Q: Which surface of the target, a mobilization protein, does the binder cover?

A: Mostly the exposed sides of two long helices in the latter half of the chain, where hydrophobic patches lie among polar and charged side chains. All structures and binding effects here are computed, with none measured experimentally.

Q: The target sequence is: MSEQNTFVASDETVGRNHKPNRKAPKQISFRVSESEYLKLQQSAETLNMSVPAFVKKKAQGARLVAPKLDQATRQSVAKDLSMLGANANQIAKYCNQHQHESPNYEALERNISELRERLDEIWNMIQK

The starting binder, a 69-residue minibinder with three helices, is: SELENMLRRVYALLDKYEELMKRSGGNNAAAELIRAFSRELQEVLDDFLGSEEEFEEFRERFEEARESE

Computed backbone of the complex, before any changes:
């Protein structure tokens, strides 16, 4: 066996369980480098935890860097805003092609109303 | 939250350009206002989407929708 530091990431902590812990029958083991171990040790010590307990809690309680919204909501928001941008660009294209005409205020008002409705839907979604 | 801040920025842009467009006197003034709105909206979207790498695919779809014009 190499000189790698080995520690067991499990809920079994030496000195806290005076008999085998049947509630956690599975054991996970892995190896880390010396420098990795020292970093884990420093982090666990800061929280007043053993290294195995720290690693287990971090893995169970740590959220990976998740999107600030769930994926479906982020895609829905982005889709709605993309459609609004495309609609605005189409209206600008029309206005450029018809520069000598009065603006079609009815089409502008409808585009604005649709934008507000979609913003309101998104706003209500995050208020739940 | 970031989403709330983004939505407030979009609401503010909408209110601003709705009022300006109601006061515009013709299609070339309206077109300029709409293009300015589109640019500012794109900046809000870039700030929101660019801060989260998981939206990279979605940013590409947004660019494709604009280019299909």
């Amino acid at each position: 066996m190499s000189e790698q530091n080995t520690f067991v990431a499990s809920d079994e902590t030496v000195g806290r369980n005076h008999k085998p812990n049947r509630k956690a029958p599975k054991q996970i083991s892995f190896r880390v480098s010396e420098s990795e171990y020292l970093k884990l040790q420093q982090s666990a010590e800061t929280l007043n935890m053993s290294v195995p307990a720290f690693v287990k809690k971090k893995a169970q309680g740590a959220r990976l860097v998740a999107p600030k919204l769930d994926q479906a909501t982020r895609q829905s928001v982005a889709k709605d805003l993309s459609m609004l941008g495309a609609n605005a660009n189409q209206i600008a294209k029309y206005c450029n092609q018809h520069q000598h005409e009065s603006p079609n205020y009815e089409a502008l008002e409808r585009n604005i109303s649709e934008l507000r409705e979609r913003l309101d839907e998104i706003w209500n979604m995050i208020q739940k | 939250s970031e989403l709330e801040n983004m939505l407030r920025r979009v609401y503010a842009l909408l209110d601003k350009y709705e009022e300006l467009m109601k006061r515009s006197g013709g299609n070339n003034a309206a077109a300029e206002l709409i293009r300015a709105f589109s640019r500012e909206l794109q900046e809000v979207l870039d700030d929101f989407l660019g801060s989260e790498e998981e939206f990279e695919e979605f940013r590409e779809r947004f660019e494709e929708a604009r280019e299909s014009e």

What happens if the binder takes Met21 to Val, Ala31 to Met and Glu69 to His?

A: Predicted binding is much weaker, and the mutant has no reliable placement on the target. Met21 originally lies against the target's Leu108, and Ala31 against its Cys95, while Glu69 has no lasting partner. Valine may fall short, or methionine may crowd a small space, but simultaneous mutations leave the cause open.

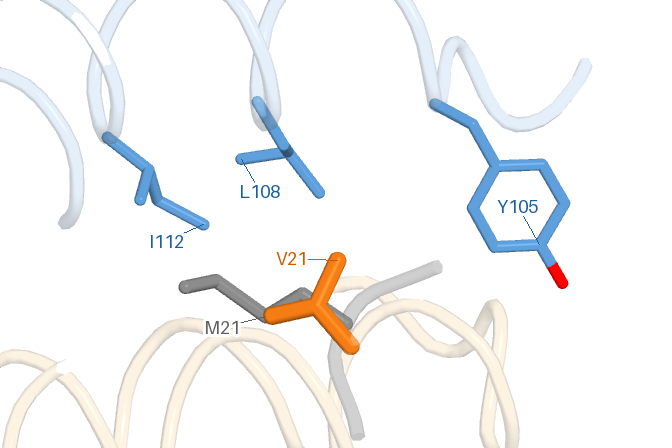
Met21 to Val near target Tyr105, Leu108 and Ile112, with the old side chain gray, the new one orange and the target's residues blue. Dashes in these pictures mark polar contacts in a single prediction; the text goes by what most predictions agree on, which may be fewer bonds.

Q: What about Asn27 to Leu, Arg35 to Glu and Leu49 to Ser?

A: This mutant scores far below the starting design, with no dependable pose. In the original, Asn27 touches the target's Pro103, Leu49 its Ala78, and Arg35 both rests on its Ala92 and hydrogen-bonds to its Asn96. Shorter, acidic glutamate might not reproduce arginine's contacts, though nothing isolates that mutation.

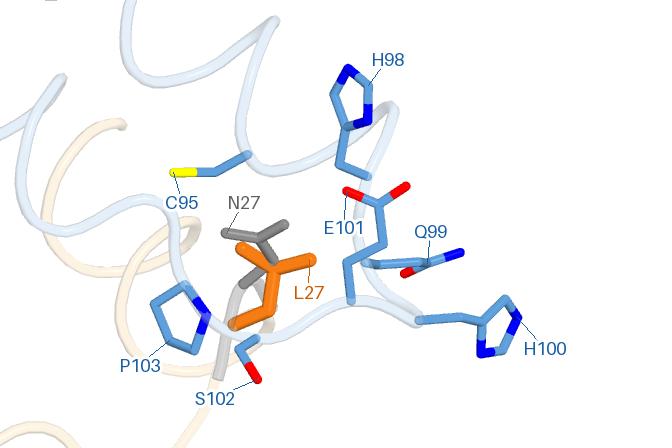
Asn27 to Leu beside target Cys95, His98, Gln99 and Pro103.

Q: And Arg8 to Glu, Leu14 to Phe and Asp15 to Glu, all in the first helix?

A: The predicted effect is strongly negative, and the binding mode becomes uncertain. Arg8 normally leans on the target's Trp123. Leu14 nestles among target Ile112, Leu115 and Arg116, and Asp15 forms a salt bridge with that arginine. A bulky ring or a longer acid could upset this closely fitted patch.

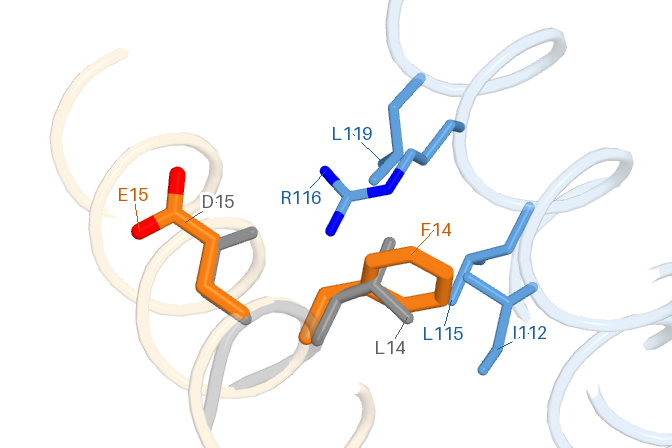
Leu14 to Phe and Asp15 to Glu, overlaid on the earlier pose near target Ile112, Leu115 and Arg116.

Q: How do Leu14 to Val, Met21 to Gln and Arg35 to Ala fare?

A: They come out far behind in the prediction, without a trustworthy complex. Valine offers less carbon to the target patch around Leu115, glutamine brings a polar amide toward target Leu108, and alanine cannot hydrogen-bond to target Asn96 as arginine does. Any of these could contribute.

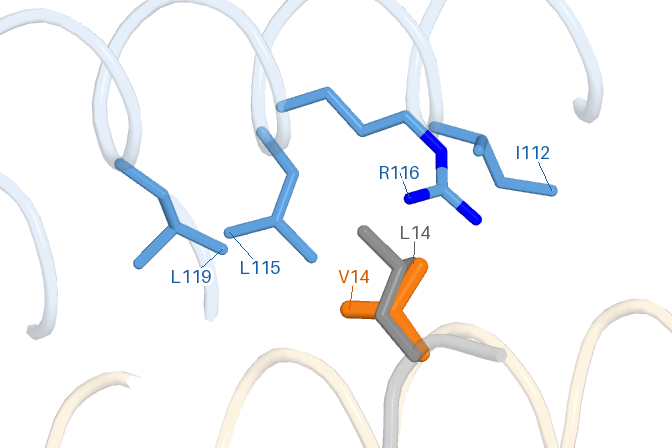
Leu14 to Val, superimposed on the earlier pose by target Ile112, Leu115 and Leu119.

Q: Suppose Leu3 goes to Phe, Asp15 to His and Leu49 to Ile?

A: That is expected to reduce affinity sharply, and no clear pose emerges. Leu3 sits in a hydrophobic cluster of target Leu69, Val77 and Ile126, which a rigid ring may fit poorly. Histidine lacks the negative charge that pairs Asp15 with target Arg116, and isoleucine reshapes the side chain that meets target Ala78.

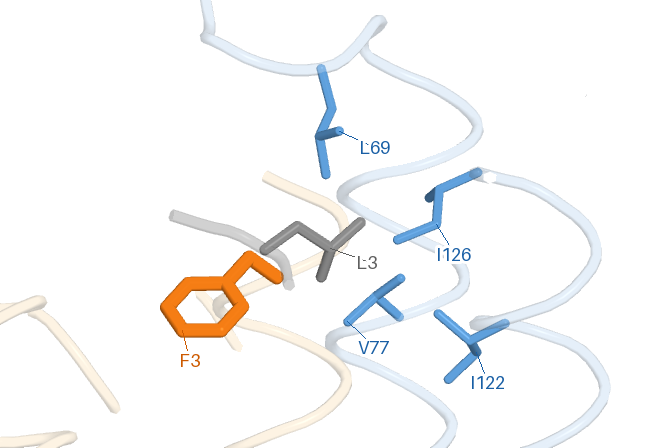
Leu3 to Phe, placed on the earlier pose among target Leu69, Val77 and Ile126.

Q: What of Leu41 to Met, Phe48 to Tyr and Glu54 to Tyr?

A: Predicted binding is far weaker, with the binder's position unresolved. The original residues only graze the target: Leu41 at its Leu81 and Gly85, Phe48 at its Val77, and Glu54 at its Gln71. Such light contacts do not explain the loss.

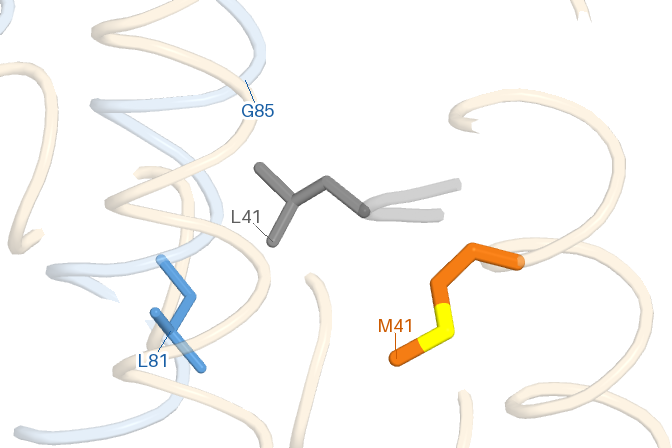
Leu41 to Met, overlaid on the earlier pose near target Leu81 and Gly85.

Q: And Glu18 to Lys, Leu41 to Gln and Phe55 to His?

A: The mutant falls well below the running best, still the starting design, in the prediction and finds no settled pose. Glu18 touches the target's Ile112 and pairs with its Arg116, which lysine would probably repel. Leu41 and Phe55, the latter brushing target Arg74 and Gln75, both become more polar, possibly loosening the binder's own core.

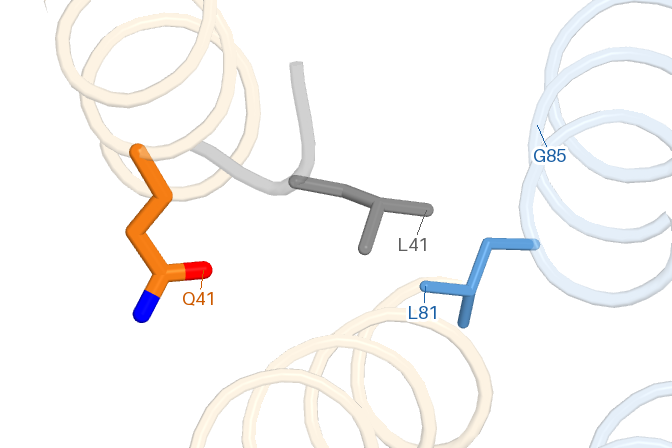
Leu41 to Gln, superimposed on the earlier pose beside target Leu81 and Gly85.

Q: What comes of Leu14 to Ile, Tyr17 to Leu and Asn27 to Leu?

A: Predicted binding is stronger, so all three carry forward in a new running best. The pose shifts. Ile14 keeps target Leu115 and Arg116 but trades Ile112 for Leu119, while Leu17 takes up Ile112, where tyrosine had no consistent contact. Leu27 extends beyond target Pro103 to Cys95, His98 and Gln99, and the binder's Ser24 and Gly25 engage target Tyr105.

Fuller hydrophobic coverage is a plausible reason. Leu27 also appeared in a much weaker mutant, so its companions evidently matter.

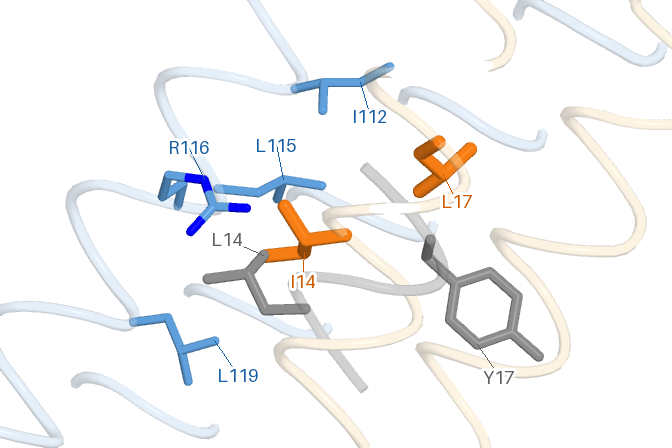
Leu14 to Ile and Tyr17 to Leu near target Ile112, Leu115 and Leu119, with the old binder overlaid on the new pose.

Q: From there, how about Leu7 to Arg, Val44 to Ile and Arg61 to Met?

A: These are expected to enhance affinity, and the mutant becomes the running best. Arg7 stays against the target's Trp123, as leucine did; its long stem and charged tip can both suit an aromatic face. Ile44, one carbon larger than valine, keeps target Leu81 and adds Trp123. Met61 meets target Ser82, where arginine had no regular partner.

As the binder shifts, its Leu3 also reaches that tryptophan, while its Glu4 and Tyr11 leave it. The gain may reflect better packing around the ring.

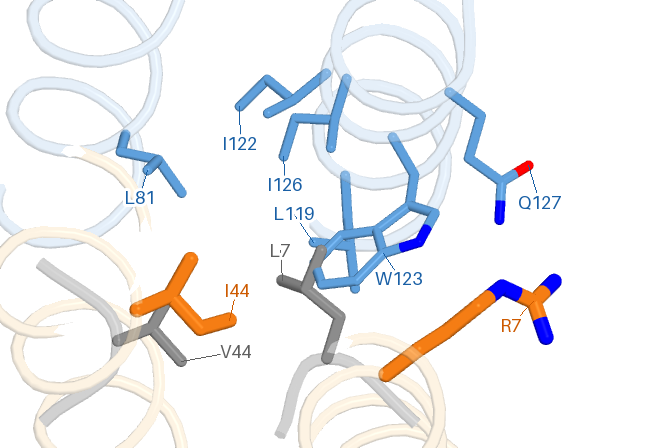
Leu7 to Arg and Val44 to Ile around target Leu81 and Trp123.

Q: What do Ala30 to Glu, Glu43 to Arg and Arg66 to Leu do?

A: Their predicted effect is heavily negative, leaving no credible pose. Ala30 just skims the target's Cys95, Arg66 skims its Asn89, and Glu43 has no stable contact. Glutamate may be too large and charged for alanine's spot, but these contacts offer little explanation.

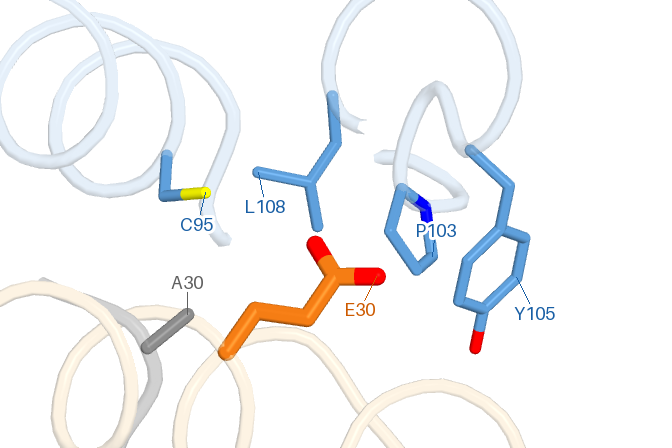
Ala30 to Glu near target Cys95, Pro103, Tyr105 and Leu108.

Q: And Arg35 to Met, Leu41 to Gly and Glu69 to Asp?

A: This mutant scores far below the running best and cannot be placed with confidence. Methionine gives up Arg35's hydrogen bond to target Asn96. Glycine removes the side chain now resting on target Leu84 and tends to destabilize helices. Glu69 has only a glancing contact with target Lys93.

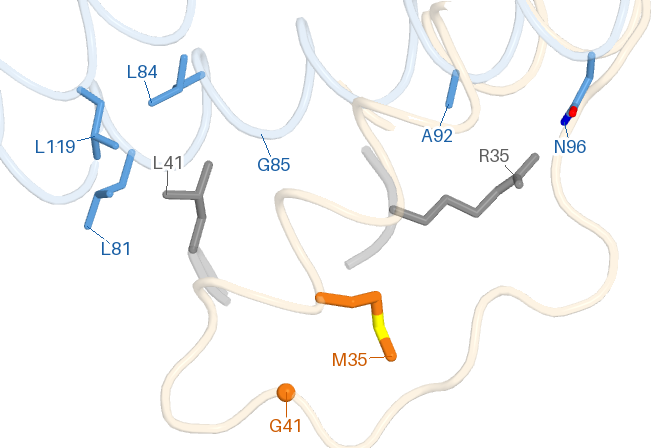
Arg35 to Met and Leu41 to Gly, overlaid on the earlier pose near target Leu84, Ala92 and Asn96.

Q: How does the combination of Arg7 to Val, Asp15 to Glu and Arg66 to Leu behave?

A: It is expected to reduce affinity greatly, and its pose is uncertain. Valine may be too short to cover target Trp123 as leucine and arginine do. Glutamate keeps the charge facing target Arg116 but changes its reach, and Leu66 replaces a marginal contact with target Asn89. Both of those occurred in earlier weak mutants, though never alone.

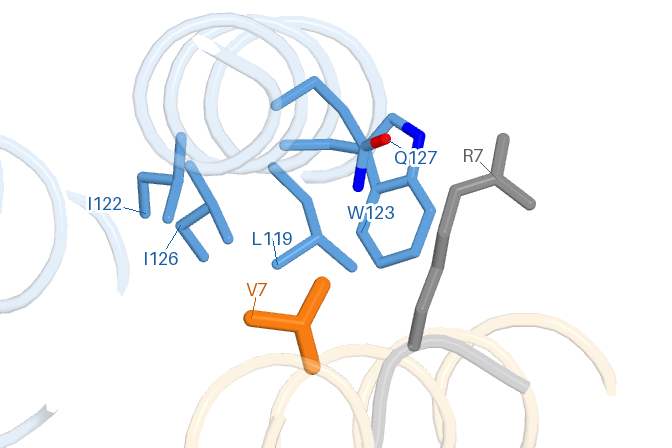
Arg7 to Val beside target Ile122, Trp123 and Ile126.

Q: What about Ser38 to Asn, Phe48 to Ile and Glu69 to Ser?

A: The mutant comes out ahead in the prediction and takes over as the running best. Ser38 hydrogen-bonded to target Asn89; Asn38 instead lies against target Gly85 and bonds to its backbone, which glycine leaves accessible. In the shifted pose, Ile48 meets target Arg74, whereas phenylalanine touched Leu69 and Ile126. Ser69 holds no steady contact.

The binder's Leu27 gains target Tyr105, but its Glu54 and Phe55 lose contacts, so the source of the improvement is unclear.

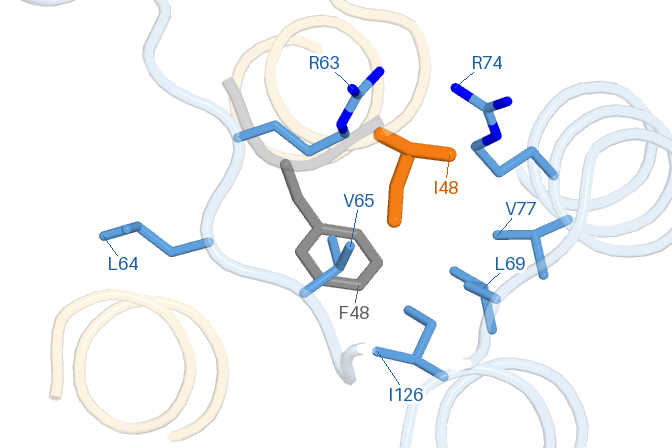
Phe48 to Ile among target Leu69, Arg74, Val77 and Ile126.

Q: And Leu3 to Ala, Phe62 to Tyr and Arg66 to Lys?

A: Predicted binding is much weaker, with no convincing arrangement of the two chains. Leu3 covers the target's Trp123 and Ile126, which alanine would probably leave exposed. Neither Phe62 nor Arg66 consistently touches the target at this stage, making Leu3's loss the most visible suspect.

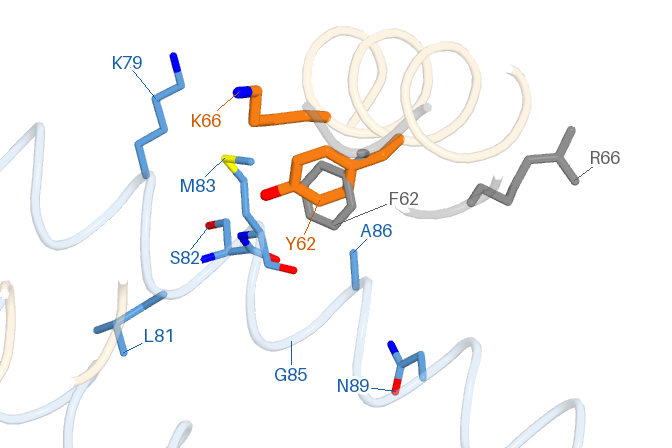
Phe62 to Tyr and Arg66 to Lys near target Ser82, Gly85 and Asn89.

Q: What follows from Ile14 to Glu, Phe37 to Met and Asp47 to Glu?

A: A large negative effect is predicted, and the pose is again undetermined. Ile14 rests on target Leu115 and Arg116, where burying a carboxylate could be costly despite the nearby positive charge. Methionine removes the broad ring lying on target Leu84 and Ala88. Asp47 hardly reaches target Val65.

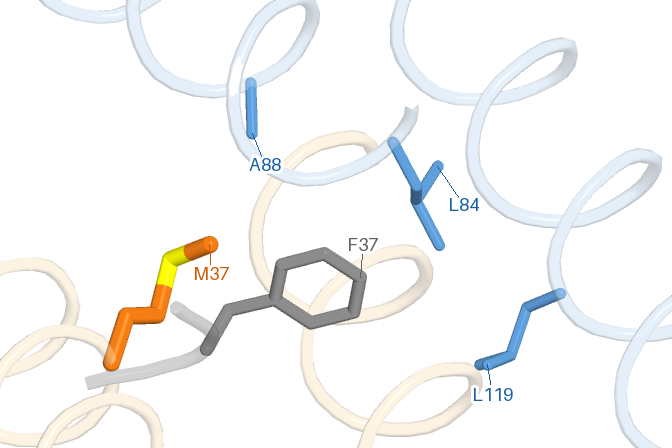
Phe37 to Met, superimposed on the earlier pose by target Leu84, Ala88 and Leu119.

Q: How about Glu18 to Met, Ser24 to Lys and Glu54 to Trp?

A: Predicted binding is about the same, so the running best stands. The pose moves, and Met18 exchanges the salt bridge with target Arg116 for packing on Ile112 and Ser113. Lys24 keeps serine's contacts with target Tyr105, including a backbone hydrogen bond that needs no particular side chain. Trp54 meets target Lys58, where glutamate had no partner. Gains and losses may cancel.

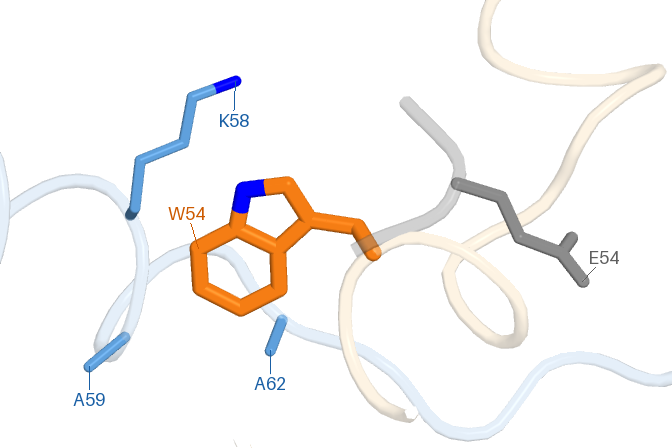
Glu54 to Trp near target Lys58, Ala59 and Ala62, with the old binder overlaid on the new pose.

Q: And Leu49 to Ser, Gly50 to Glu and Arg66 to Val?

A: This mutant scores above the running best and replaces it. Ser49 gives up leucine's contact with target Ala78, and its backbone hydrogen-bonds to target Arg63. Glu50, unlike the unengaged glycine, bonds backbone to backbone with Arg63 and lies against target Pro67 and Arg74. Val66, replacing an arginine without steady contacts, settles on target Gly85 and Asn89.

In the shifted pose, the binder's Asp46 also forms a salt bridge with target Arg63, while some contacts with target Tyr105 and Leu115 lapse. The newly engaged target loop may explain the gain, though Ser49 also featured in a much weaker mutant and cannot take the credit alone.

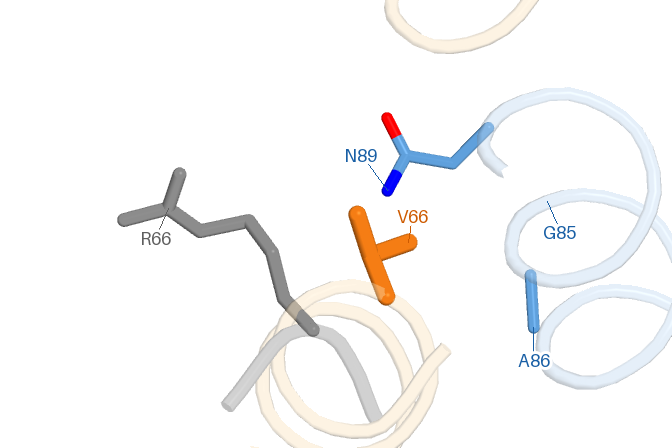
Arg66 to Val by target Gly85, Ala86 and Asn89, with the old binder overlaid on the new pose.

Q: Which design is best overall?

A: That last mutant, whose predicted binding is far stronger than the starting design's and whose interface is modelled with confidence.

Its sequence is: SELENMRRRVYALIDKLEELMKRSGGLNAAAELIRAFNRELQEILDDISESEEEFEEFREMFEEAVESS

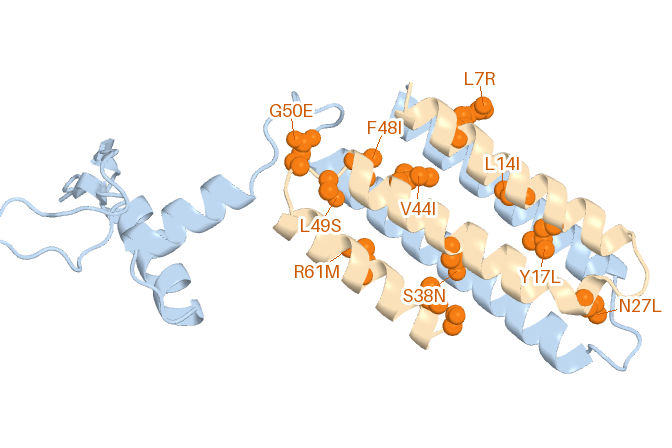
The final complex, with the target pale blue, the binder pale orange and side chains that differ from the start as orange spheres.

Q: What does this target want from a binder?

A: The predictions favor a long hydrophobic strip with polar anchors. Binder Leu3, Arg7 and Ile44 surround target Trp123, while Val10, Ile14, Leu17 and Met21 follow the target helix from Leu119 to Leu108. Binder Leu27, Ile34, Phe37, Leu41 and Leu45 cover the other helix from His98 to Ala78, joined by Phe58, Met61, Phe62 and Val66.

The favored polar contacts are hydrogen bonds from binder Tyr11 to target Asp120 and from binder Asn38 to target Gly85. Acids complement the target's positive charges: Asp15 and, less critically, Glu18 at its Arg116, and Asp46, Asp47 and Glu52 to Glu54 at its Lys58, Arg63, Lys68 and Arg74.

The predictions argue against shrinking binder Leu3 or Arg7, placing a ring or charge at position 14, putting lysine at 18, and replacing Asp15, Arg35 or Leu41. Each caution remains tentative, because every mutation came with two others.